The surface this antibody Fv covered, on a ribosomal protein eL8/eL30/eS12/Gadd45 domain-containing protein, comprised one side of a helix with neighbouring loops and strands.

Target sequence: MSLVEKIKEAMKKNRIVYGYREVIKFIRNNKVEIVILANNAPEKVKKMILNSNVPVEIFNGGSKEIGTICGKPYPISVIAVKAEG

Starting Fv: VH: EVQLVESGGGLVQPGRSLRLSCAASGFTISEYTMHWVRQAPGKGLEWVSGIIPVLDYKGYADSVKGRFTISRDNAKNSLYLQMNSLRAEDTALYYCAKRRGKSVYVQTGFDVWGQGTMVTVSS VL: DIQMTQSPSSVSASVGDRVTITCRATQGIRKYLAWYQQKPGKAPKLLIYAADSLESGVPSRFSGSGSGTDFTLTISSLQPEDFATYYCQQALSFLATFGGGTKVEIK

Backbone model:
Amino acid sequence: MSLVEKIKEAMKKNRIVYGYREVIKFIRNNKVEIVILANNAPEKVKKMILNSNVPVEIFNGGSKEIGTICGKPYPISVIAVKAEG
Amino acid sequence: EVQLVESGGGLVQPGRSLRLSCAASGFTISEYTMHWVRQAPGKGLEWVSGIIPVLDYKGYADSVKGRFTISRDNAKNSLYLQMNSLRAEDTALYYCAKRRGKSVYVQTGFDVWGQGTMVTVSS
Amino acid sequence: DIQMTQSPSSVSASVGDRVTITCRATQGIRKYLAWYQQKPGKAPKLLIYAADSLESGVPSRFSGSGSGTDFTLTISSLQPEDFATYYCQQALSFLATFGGGTKVEIK
């Protein structure tokens, strides 16, 4: 299953956390299936996510592409797929 | 035919610098996350540094942060470790290693290792 | 940081014996664990990735199991060429950490 297919499946099930701050807040107390990081994420964002001891996948595309896939009118540097509950 | 070959090790005094090189063949270094791992004589493996080319992101163990710099030269298909302010505790055999799997940051271990280059830091 | 504890630190066994090595993580790492074999004077060799997936070219007598914090490497019938030190590695964090190693000695 491609990352795009994974994102779209998770969107249908309302299992996406959108945005860097929301992802960091969520992973402190909740399990994630994976965190998806834009390849153009700012350095502080990369550092915080890569040091958070959660599974991370790097999207083959930037924050603009992630925003488009998620149906948002703005770029998104980080999303998380919530663990199934 | 996939290979990594390290070089640049030697005997140096504390406080001095060395630059290690790792030449890759049989694959394109810029497509993979690359790492340096060291092993002090008679001791276990210790991760030192890594570079994720897709993100242009570099990471370091706390013990070397601020002193060591990882880099790559895609034209030479080579990985480097610049080691400044060397200390006795940096004495080790230094390996370069390739993460298993291309382009995706899903950690699956290191599937290709060089034979290492020895760094000895002694007065 | 995620710390990895291996046990035992060494084992002496005969050819044909079943050898079991354990690795414990200080926090859950799901199945993001690798096992390596290192023979004297040689670089480490990847045996198992994703806790239980055998790397190509590795003999089937090697197997891995576990999830979360507790992991096991098993050699089902020890061979003379299995004399080596074995390391686990958590592969969840980009900042990799290795276990302390288990030396397997052939009697």

Numbering runs sequentially along each chain. All structures and binding effects described here were predicted by computation, and none was measured.

Initially, the heavy-chain CDR-H2 loop lay against the target helix at Lys46, Lys47 and Leu50, and against nearby Leu37, Asn39 and Ile58. The light chain covered the target loop from Asn53 to Pro55 and reached the backbone of Val32 and Glu33. Each trial modified the best design so far, called the parent.

## Trial 1: Heavy-chain 52 and 57, light-chain 92

Heavy-chain I52F and Y57L with light-chain L92M made the modelled interaction much weaker. In the parent, heavy-chain Ile52 and Tyr57 met at target Leu50, while light-chain Leu92 covered target Asn53 to Pro55. The variant could not be placed reliably. Reshaping the helix contacts may have spoiled the fit, but no single replacement could be blamed.

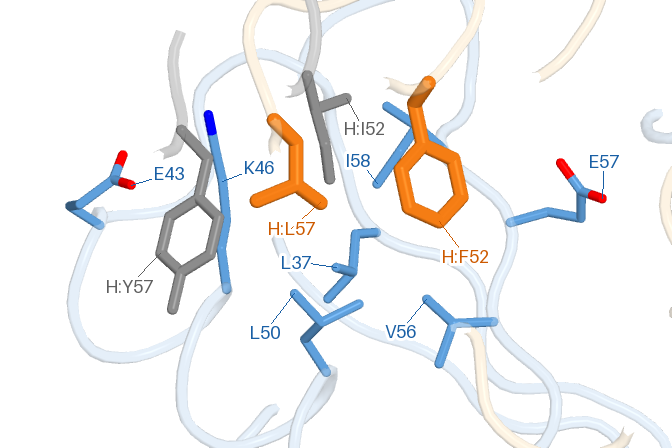
Heavy-chain Y57L and I52F, with old side chains gray and new ones orange, near target Lys46, Leu50 and Ile58 in blue. The close-ups each come from a single predicted structure, whose polar contacts are dashed; only those that persist from model to model count as bonds in the text.

## Trial 2: Heavy-chain 54, light-chain 55 and 95

Heavy-chain V54N with light-chain E55Q and L95K left the modelled interaction about the same. Valine had rested on target Ile58, whereas the similarly sized, polar asparagine grazed Asn39, Ile58 and Asn60. Neither new light-chain residue held a steady contact, and the parent was kept.

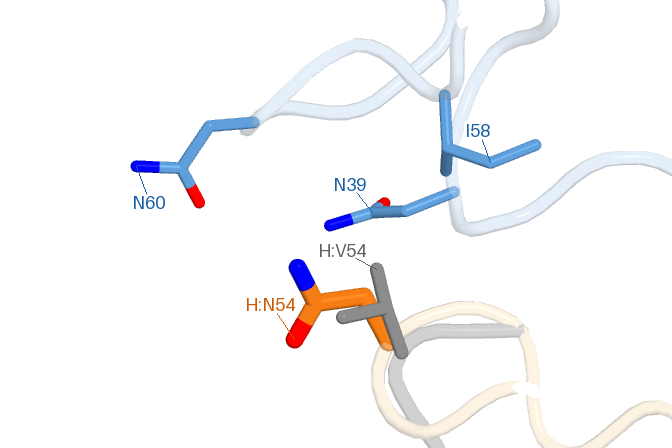
Heavy-chain V54N near target Asn39, Ile58 and Asn60.

## Trial 3: Light-chain 30

With light-chain R30Y, the modelled interaction became far weaker. Arginine had hydrogen-bonded to the backbone of target Val32 and Glu33 and leaned on Pro55. A rigid ring probably could not reproduce those bonds, although no dependable binding pose emerged to show this.

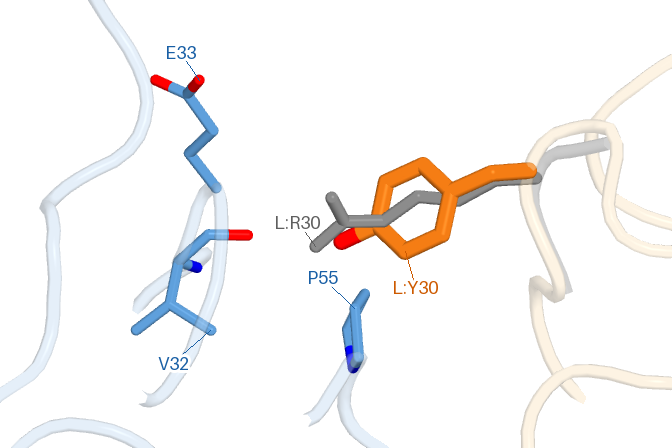
Light-chain R30Y, superimposed on the parent's pose, near target Val32, Glu33 and Pro55.

## Trial 4: Light-chain 32

Light-chain Y32I greatly weakened the modelled interaction. The tyrosine had lain against target Pro55, and without it the Fv's placement was uncertain. Aromatic faces pair well with proline rings, so a branched aliphatic side chain was plausibly a poor substitute.

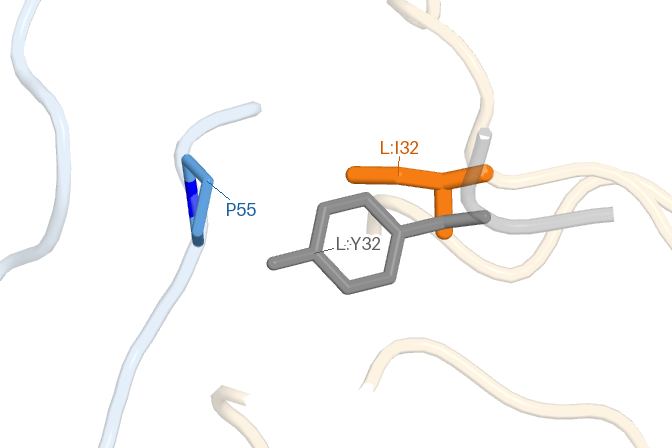
Light-chain Y32I beside target Pro55.

## Trial 5: Heavy-chain 104, light-chain 95

Heavy-chain V104G with light-chain L95Q strengthened the modelled interaction, and both were carried forward. Glycine gave up valine's packing against target Glu57 and only brushed Ile58, while glutamine, like leucine before it, grazed target Asn51. These contacts did not explain the gain. Glycine may have freed CDR-H3 to approach the strand, or glutamine may have better suited its polar neighbour.

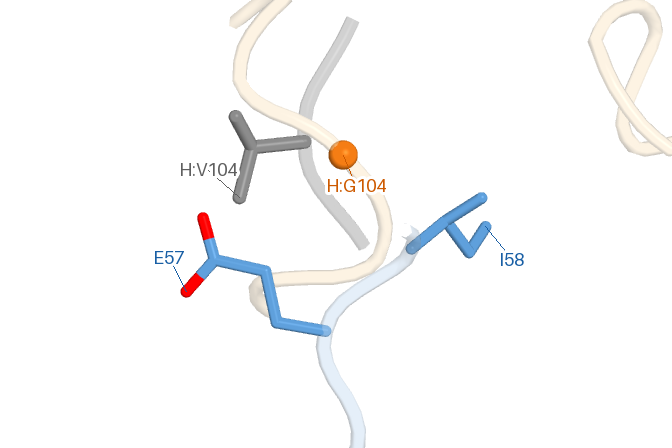
Heavy-chain V104G beside target Glu57 and Ile58.

## Trial 6: Heavy-chain 103 and 106, light-chain 32

Combining heavy-chain S103R and V106R with light-chain Y32M gave a much weaker modelled interaction, with no reliable pose. The original heavy-chain residues had made little or no target contact. Removing the aromatic partner of target Pro55 again was a likely cause, though two bulky, charged arginines could also have interfered.

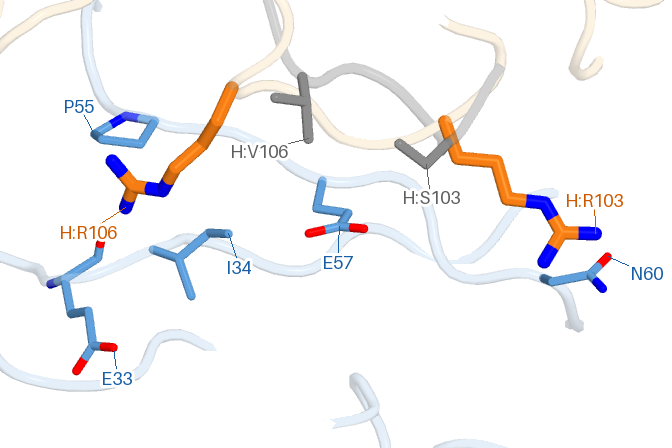
Heavy-chain V106R and S103R, overlaid on the parent's pose, near target Glu33, Pro55 and Glu57.

## Trial 7: Heavy-chain 57

The single replacement heavy-chain Y57K weakened the modelled interaction sharply. Tyrosine had spread across target Lys46, Lys47 and Leu50. The variant's position was unresolved, but lysine presumably sacrificed that broad packing surface while bringing positive charge towards two target lysines.

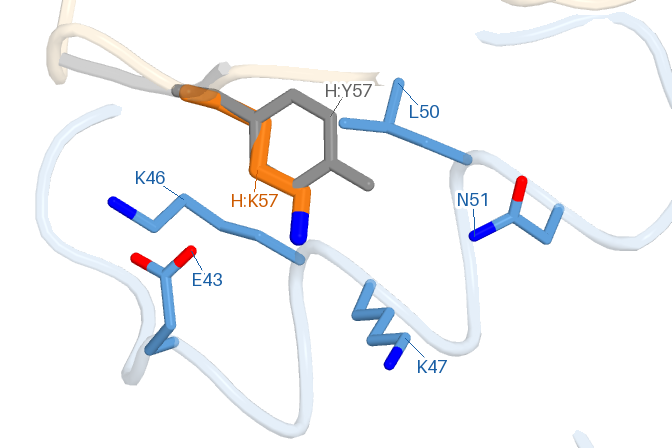
Heavy-chain Y57K, placed in the parent's pose, near target Lys46, Lys47 and Leu50.

## Trial 8: Heavy-chain 55, light-chain 92

After heavy-chain L55D and light-chain L92W, the modelled interaction was far weaker. Heavy-chain Leu55 had nestled among target Leu37, Asn39, Lys46 and Ile58, a largely nonpolar setting where burying a carboxylate would be costly. Tryptophan may also have crowded the target loop, but no trustworthy pose was available to examine either idea.

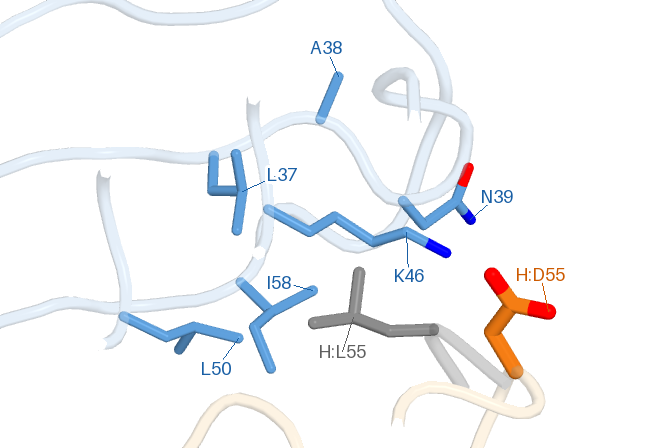
Heavy-chain L55D, superimposed on the parent's pose, among target Leu37, Asn39, Lys46 and Ile58.

## Trial 9: Light-chain 27

Light-chain Q27H made no appreciable difference to the modelled interaction and was not retained. Glutamine had only skimmed target Asn53, and histidine made no lasting contact, suggesting a peripheral position.

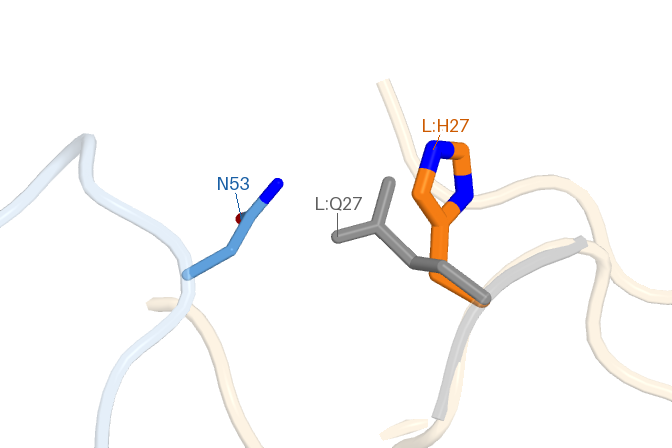
Light-chain Q27H near target Asn53.

## Trial 10: Light-chain 30

Light-chain R30Q made the modelled interaction weaker. It removed a positive charge near target Lys31, but also lost the hydrogen bond to the Val32 backbone and most of the contact with Pro55. In this parent, arginine's reach apparently outweighed any repulsion.

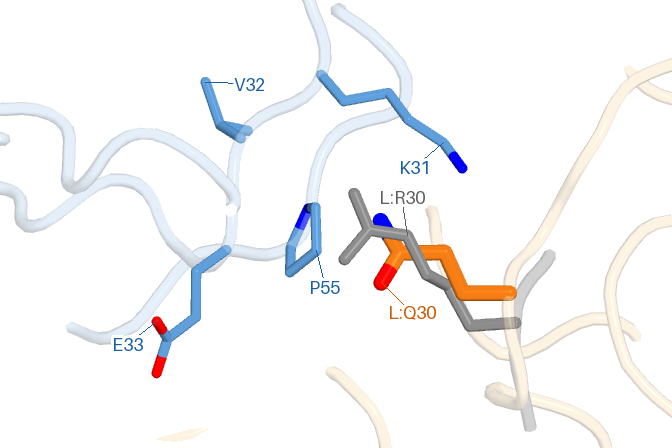
Light-chain R30Q near target Lys31, Val32, Glu33 and Pro55.

## Trial 11: Heavy-chain 55, light-chain 92

Pairing heavy-chain L55M with light-chain L92F left the modelled interaction much weaker. Both positions kept their partners, and CDR-H3 gained bonds to target Glu57 and Ile58, including a salt bridge from heavy-chain Arg99. However, heavy-chain Val54 lost its packing against target Ile58, and light-chain Arg30 lost its hold on target Val32 and Pro55. The longer side chains may have displaced their neighbours.

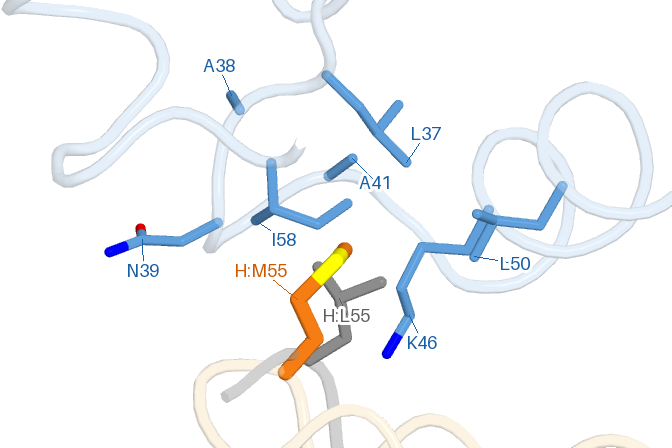
Heavy-chain L55M among target Leu37, Asn39, Lys46 and Ile58.

## Trial 12: Heavy-chain 105

With heavy-chain Y105S, the modelled interaction got stronger, and this variant became the parent. Both side chains made only glancing contact with target Val56 and Glu57, so the contacts offered no explanation. Shedding a large, little-used ring perhaps helped CDR-H3 settle.

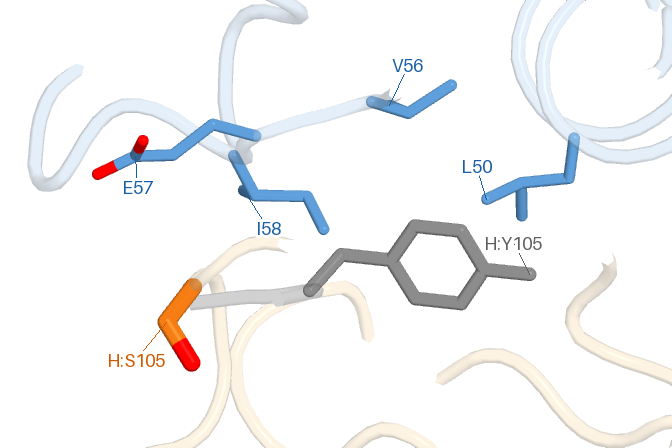
Heavy-chain Y105S near target Val56, Glu57 and Ile58.

## Trial 13: Light-chain 92

Light-chain L92Y produced a far weaker modelled interaction. Tyrosine still covered target Asn53, Val54 and Pro55, but the surrounding contacts shifted. Despite gains such as a hydrogen bond from heavy-chain Tyr57 to target Asn51, heavy-chain Leu55 left target Leu37, and light-chain Gln27 and Arg30 lost hydrogen bonds to target Asn53 and Val32, respectively. This parent seemed to accommodate the ring poorly.

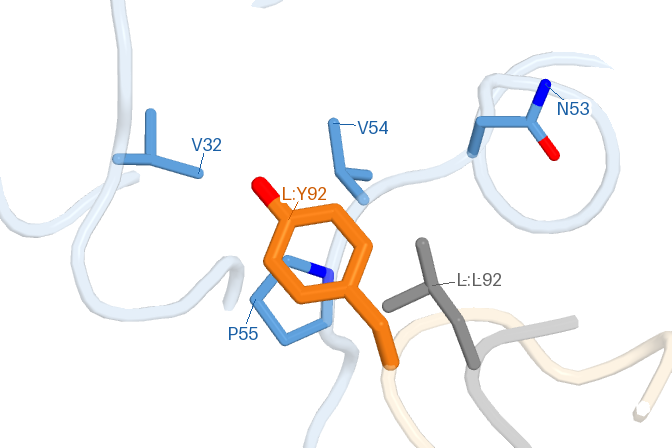
Light-chain L92Y against target Asn53, Val54 and Pro55.

## Trial 14: Heavy-chain 55, light-chain 30 and 92

Heavy-chain L55I with light-chain R30Q and L92Y made the modelled interaction stronger, and all three were kept. Isoleucine gave up target Leu37 but preserved packing against Asn39, Lys46 and Ile58, along with its backbone hydrogen bond to Lys46. Light-chain Gln30 bonded to the backbone of target Val32 and Glu33, and the new tyrosine covered target Asn53 to Pro55. Light-chain Gln95 gained hydrogen bonds to target Asn51 and the Leu50 backbone, while light-chain Gln27 lost its bond to target Asn53.

Both light-chain replacements had been unfavourable alone, so their effects evidently depended on context. Heavy-chain L55I was never tried separately and could not take sole credit.

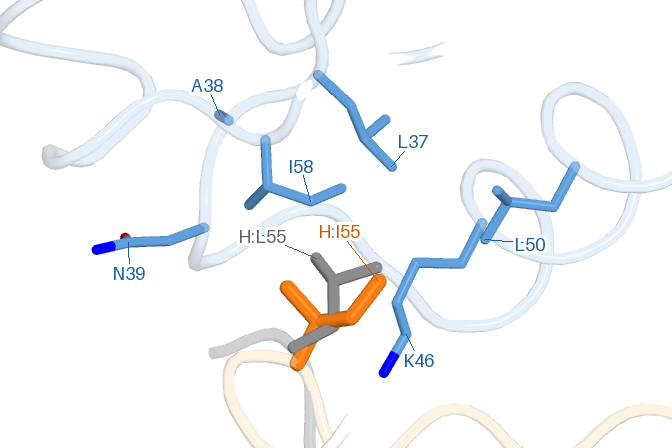
Heavy-chain L55I among target Leu37, Asn39, Lys46 and Ile58.

## Trial 15: Heavy-chain 33, 53 and 54

Together, heavy-chain T33N, P53H and V54L greatly weakened the modelled interaction. The first two positions had no steady target contact before or after, while leucine kept target Ile58 and added Asn60. These contacts left the loss unexplained, though removing proline or adding bulk could have distorted CDR-H2.

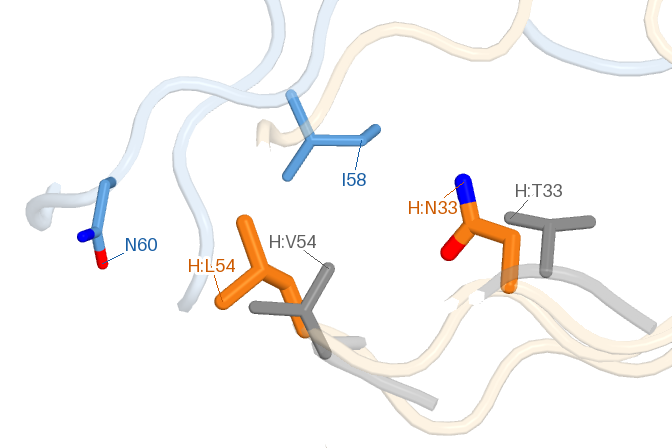
Heavy-chain V54L and T33N with target Ile58 and Asn60.

## Trial 16: Heavy-chain 54

On its own, heavy-chain V54L made the modelled interaction much weaker. Leucine met target Ile58 just as valine had, so no missing contact accounted for this. Since asparagine had been tolerated in an earlier combination, compactness may have mattered more here than hydrophobicity.

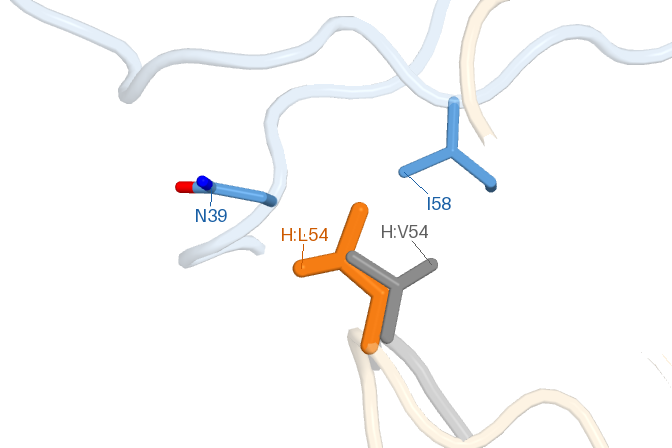
Heavy-chain V54L beside target Asn39 and Ile58.

## Trial 17: Heavy-chain 54, light-chain 95

When heavy-chain V54L was joined by light-chain Q95P, the modelled interaction was again far weaker than the parent's, and the pose became uncertain. Proline lacked the amide with which glutamine had engaged target Leu50 and Asn51. Its own cost remained unknown, because the leucine alone had already caused a large loss.

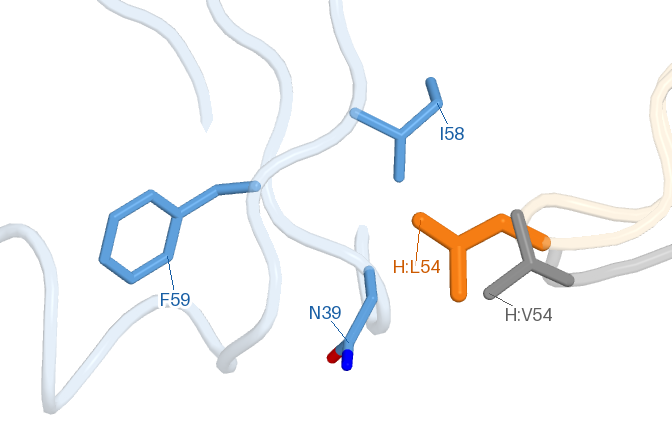
Heavy-chain V54L, overlaid on the parent's pose, near target Asn39, Ile58 and Phe59.

## Trial 18: Heavy-chain 52

Heavy-chain I52L sharply weakened the modelled interaction. Leucine kept target Leu50 and reached Ile58, and new polar contacts appeared elsewhere. Yet heavy-chain Ile55 lost its hydrogen bond to target Lys46, heavy-chain Tyr57 lost its packing on that lysine, and light-chain Gln95 lost its bond to target Leu50. Moving the side-chain branch apparently unsettled the grip on the helix.

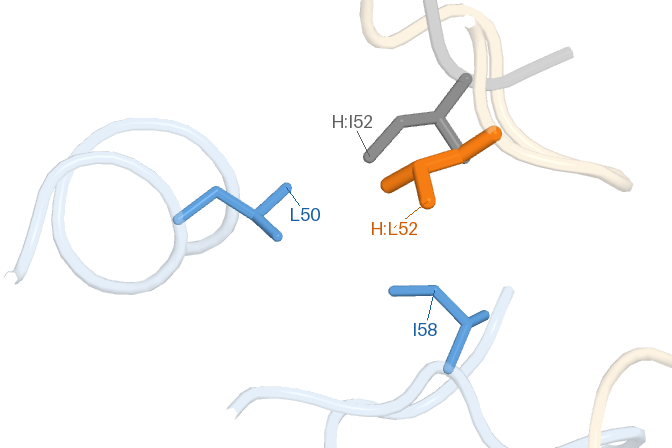
Heavy-chain I52L beside target Leu50 and Ile58.

## The resulting design

The best design came from trial 14, with a modelled interaction far stronger than at the start. It carried heavy-chain L55I, V104G and Y105S, and light-chain R30Q, L92Y and L95Q.

Final Fv: VH: EVQLVESGGGLVQPGRSLRLSCAASGFTISEYTMHWVRQAPGKGLEWVSGIIPVIDYKGYADSVKGRFTISRDNAKNSLYLQMNSLRAEDTALYYCAKRRGKSGSVQTGFDVWGQGTMVTVSS VL: DIQMTQSPSSVSASVGDRVTITCRATQGIQKYLAWYQQKPGKAPKLLIYAADSLESGVPSRFSGSGSGTDFTLTISSLQPEDFATYYCQQAYSFQATFGGGTKVEIK

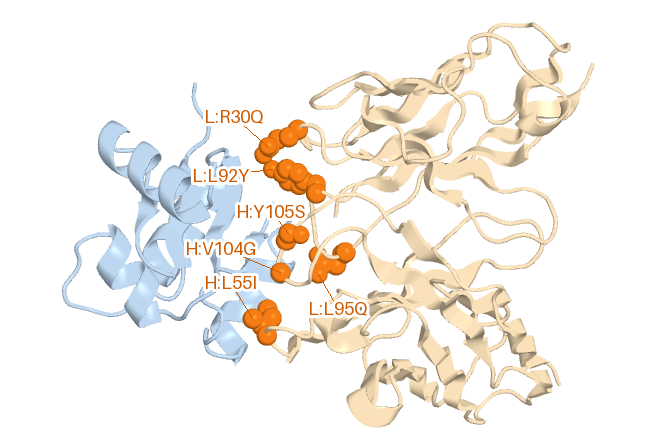
The final complex, with the target pale blue, the Fv pale orange and side chains differing from the start as orange spheres.

## What the target wanted

The predictions favoured a closely shaped hydrophobic surface over target Lys46, Leu50 and Ile58, formed by beta-branched heavy-chain Ile52, Val54 and Ile55 and aromatic Tyr57. Beside the strand they favoured small residues, heavy-chain Gly104 and Ser105, with the glycine ultimately hydrogen-bonding backbone to backbone with target Ile58.

Around target Asn53 to Pro55, they favoured the ring of light-chain Tyr32, with further packing from light-chain Ile2, Tyr92 and Ser93. Flexible hydrogen-bond donors suited light-chain position 30, facing the backbone of target Val32 and Glu33, and light-chain position 95, facing target Leu50 and Asn51. Light-chain Gln30 and Tyr92 were favoured only as a set with heavy-chain Ile55.

The predictions argued against charge at heavy-chain 55 or 57, leucine at heavy-chain 52 or 54, and removing the ring at light-chain 32. Extra contacts were no guarantee of stronger predicted binding when they came at the expense of the hold on the target's helix or exposed backbone.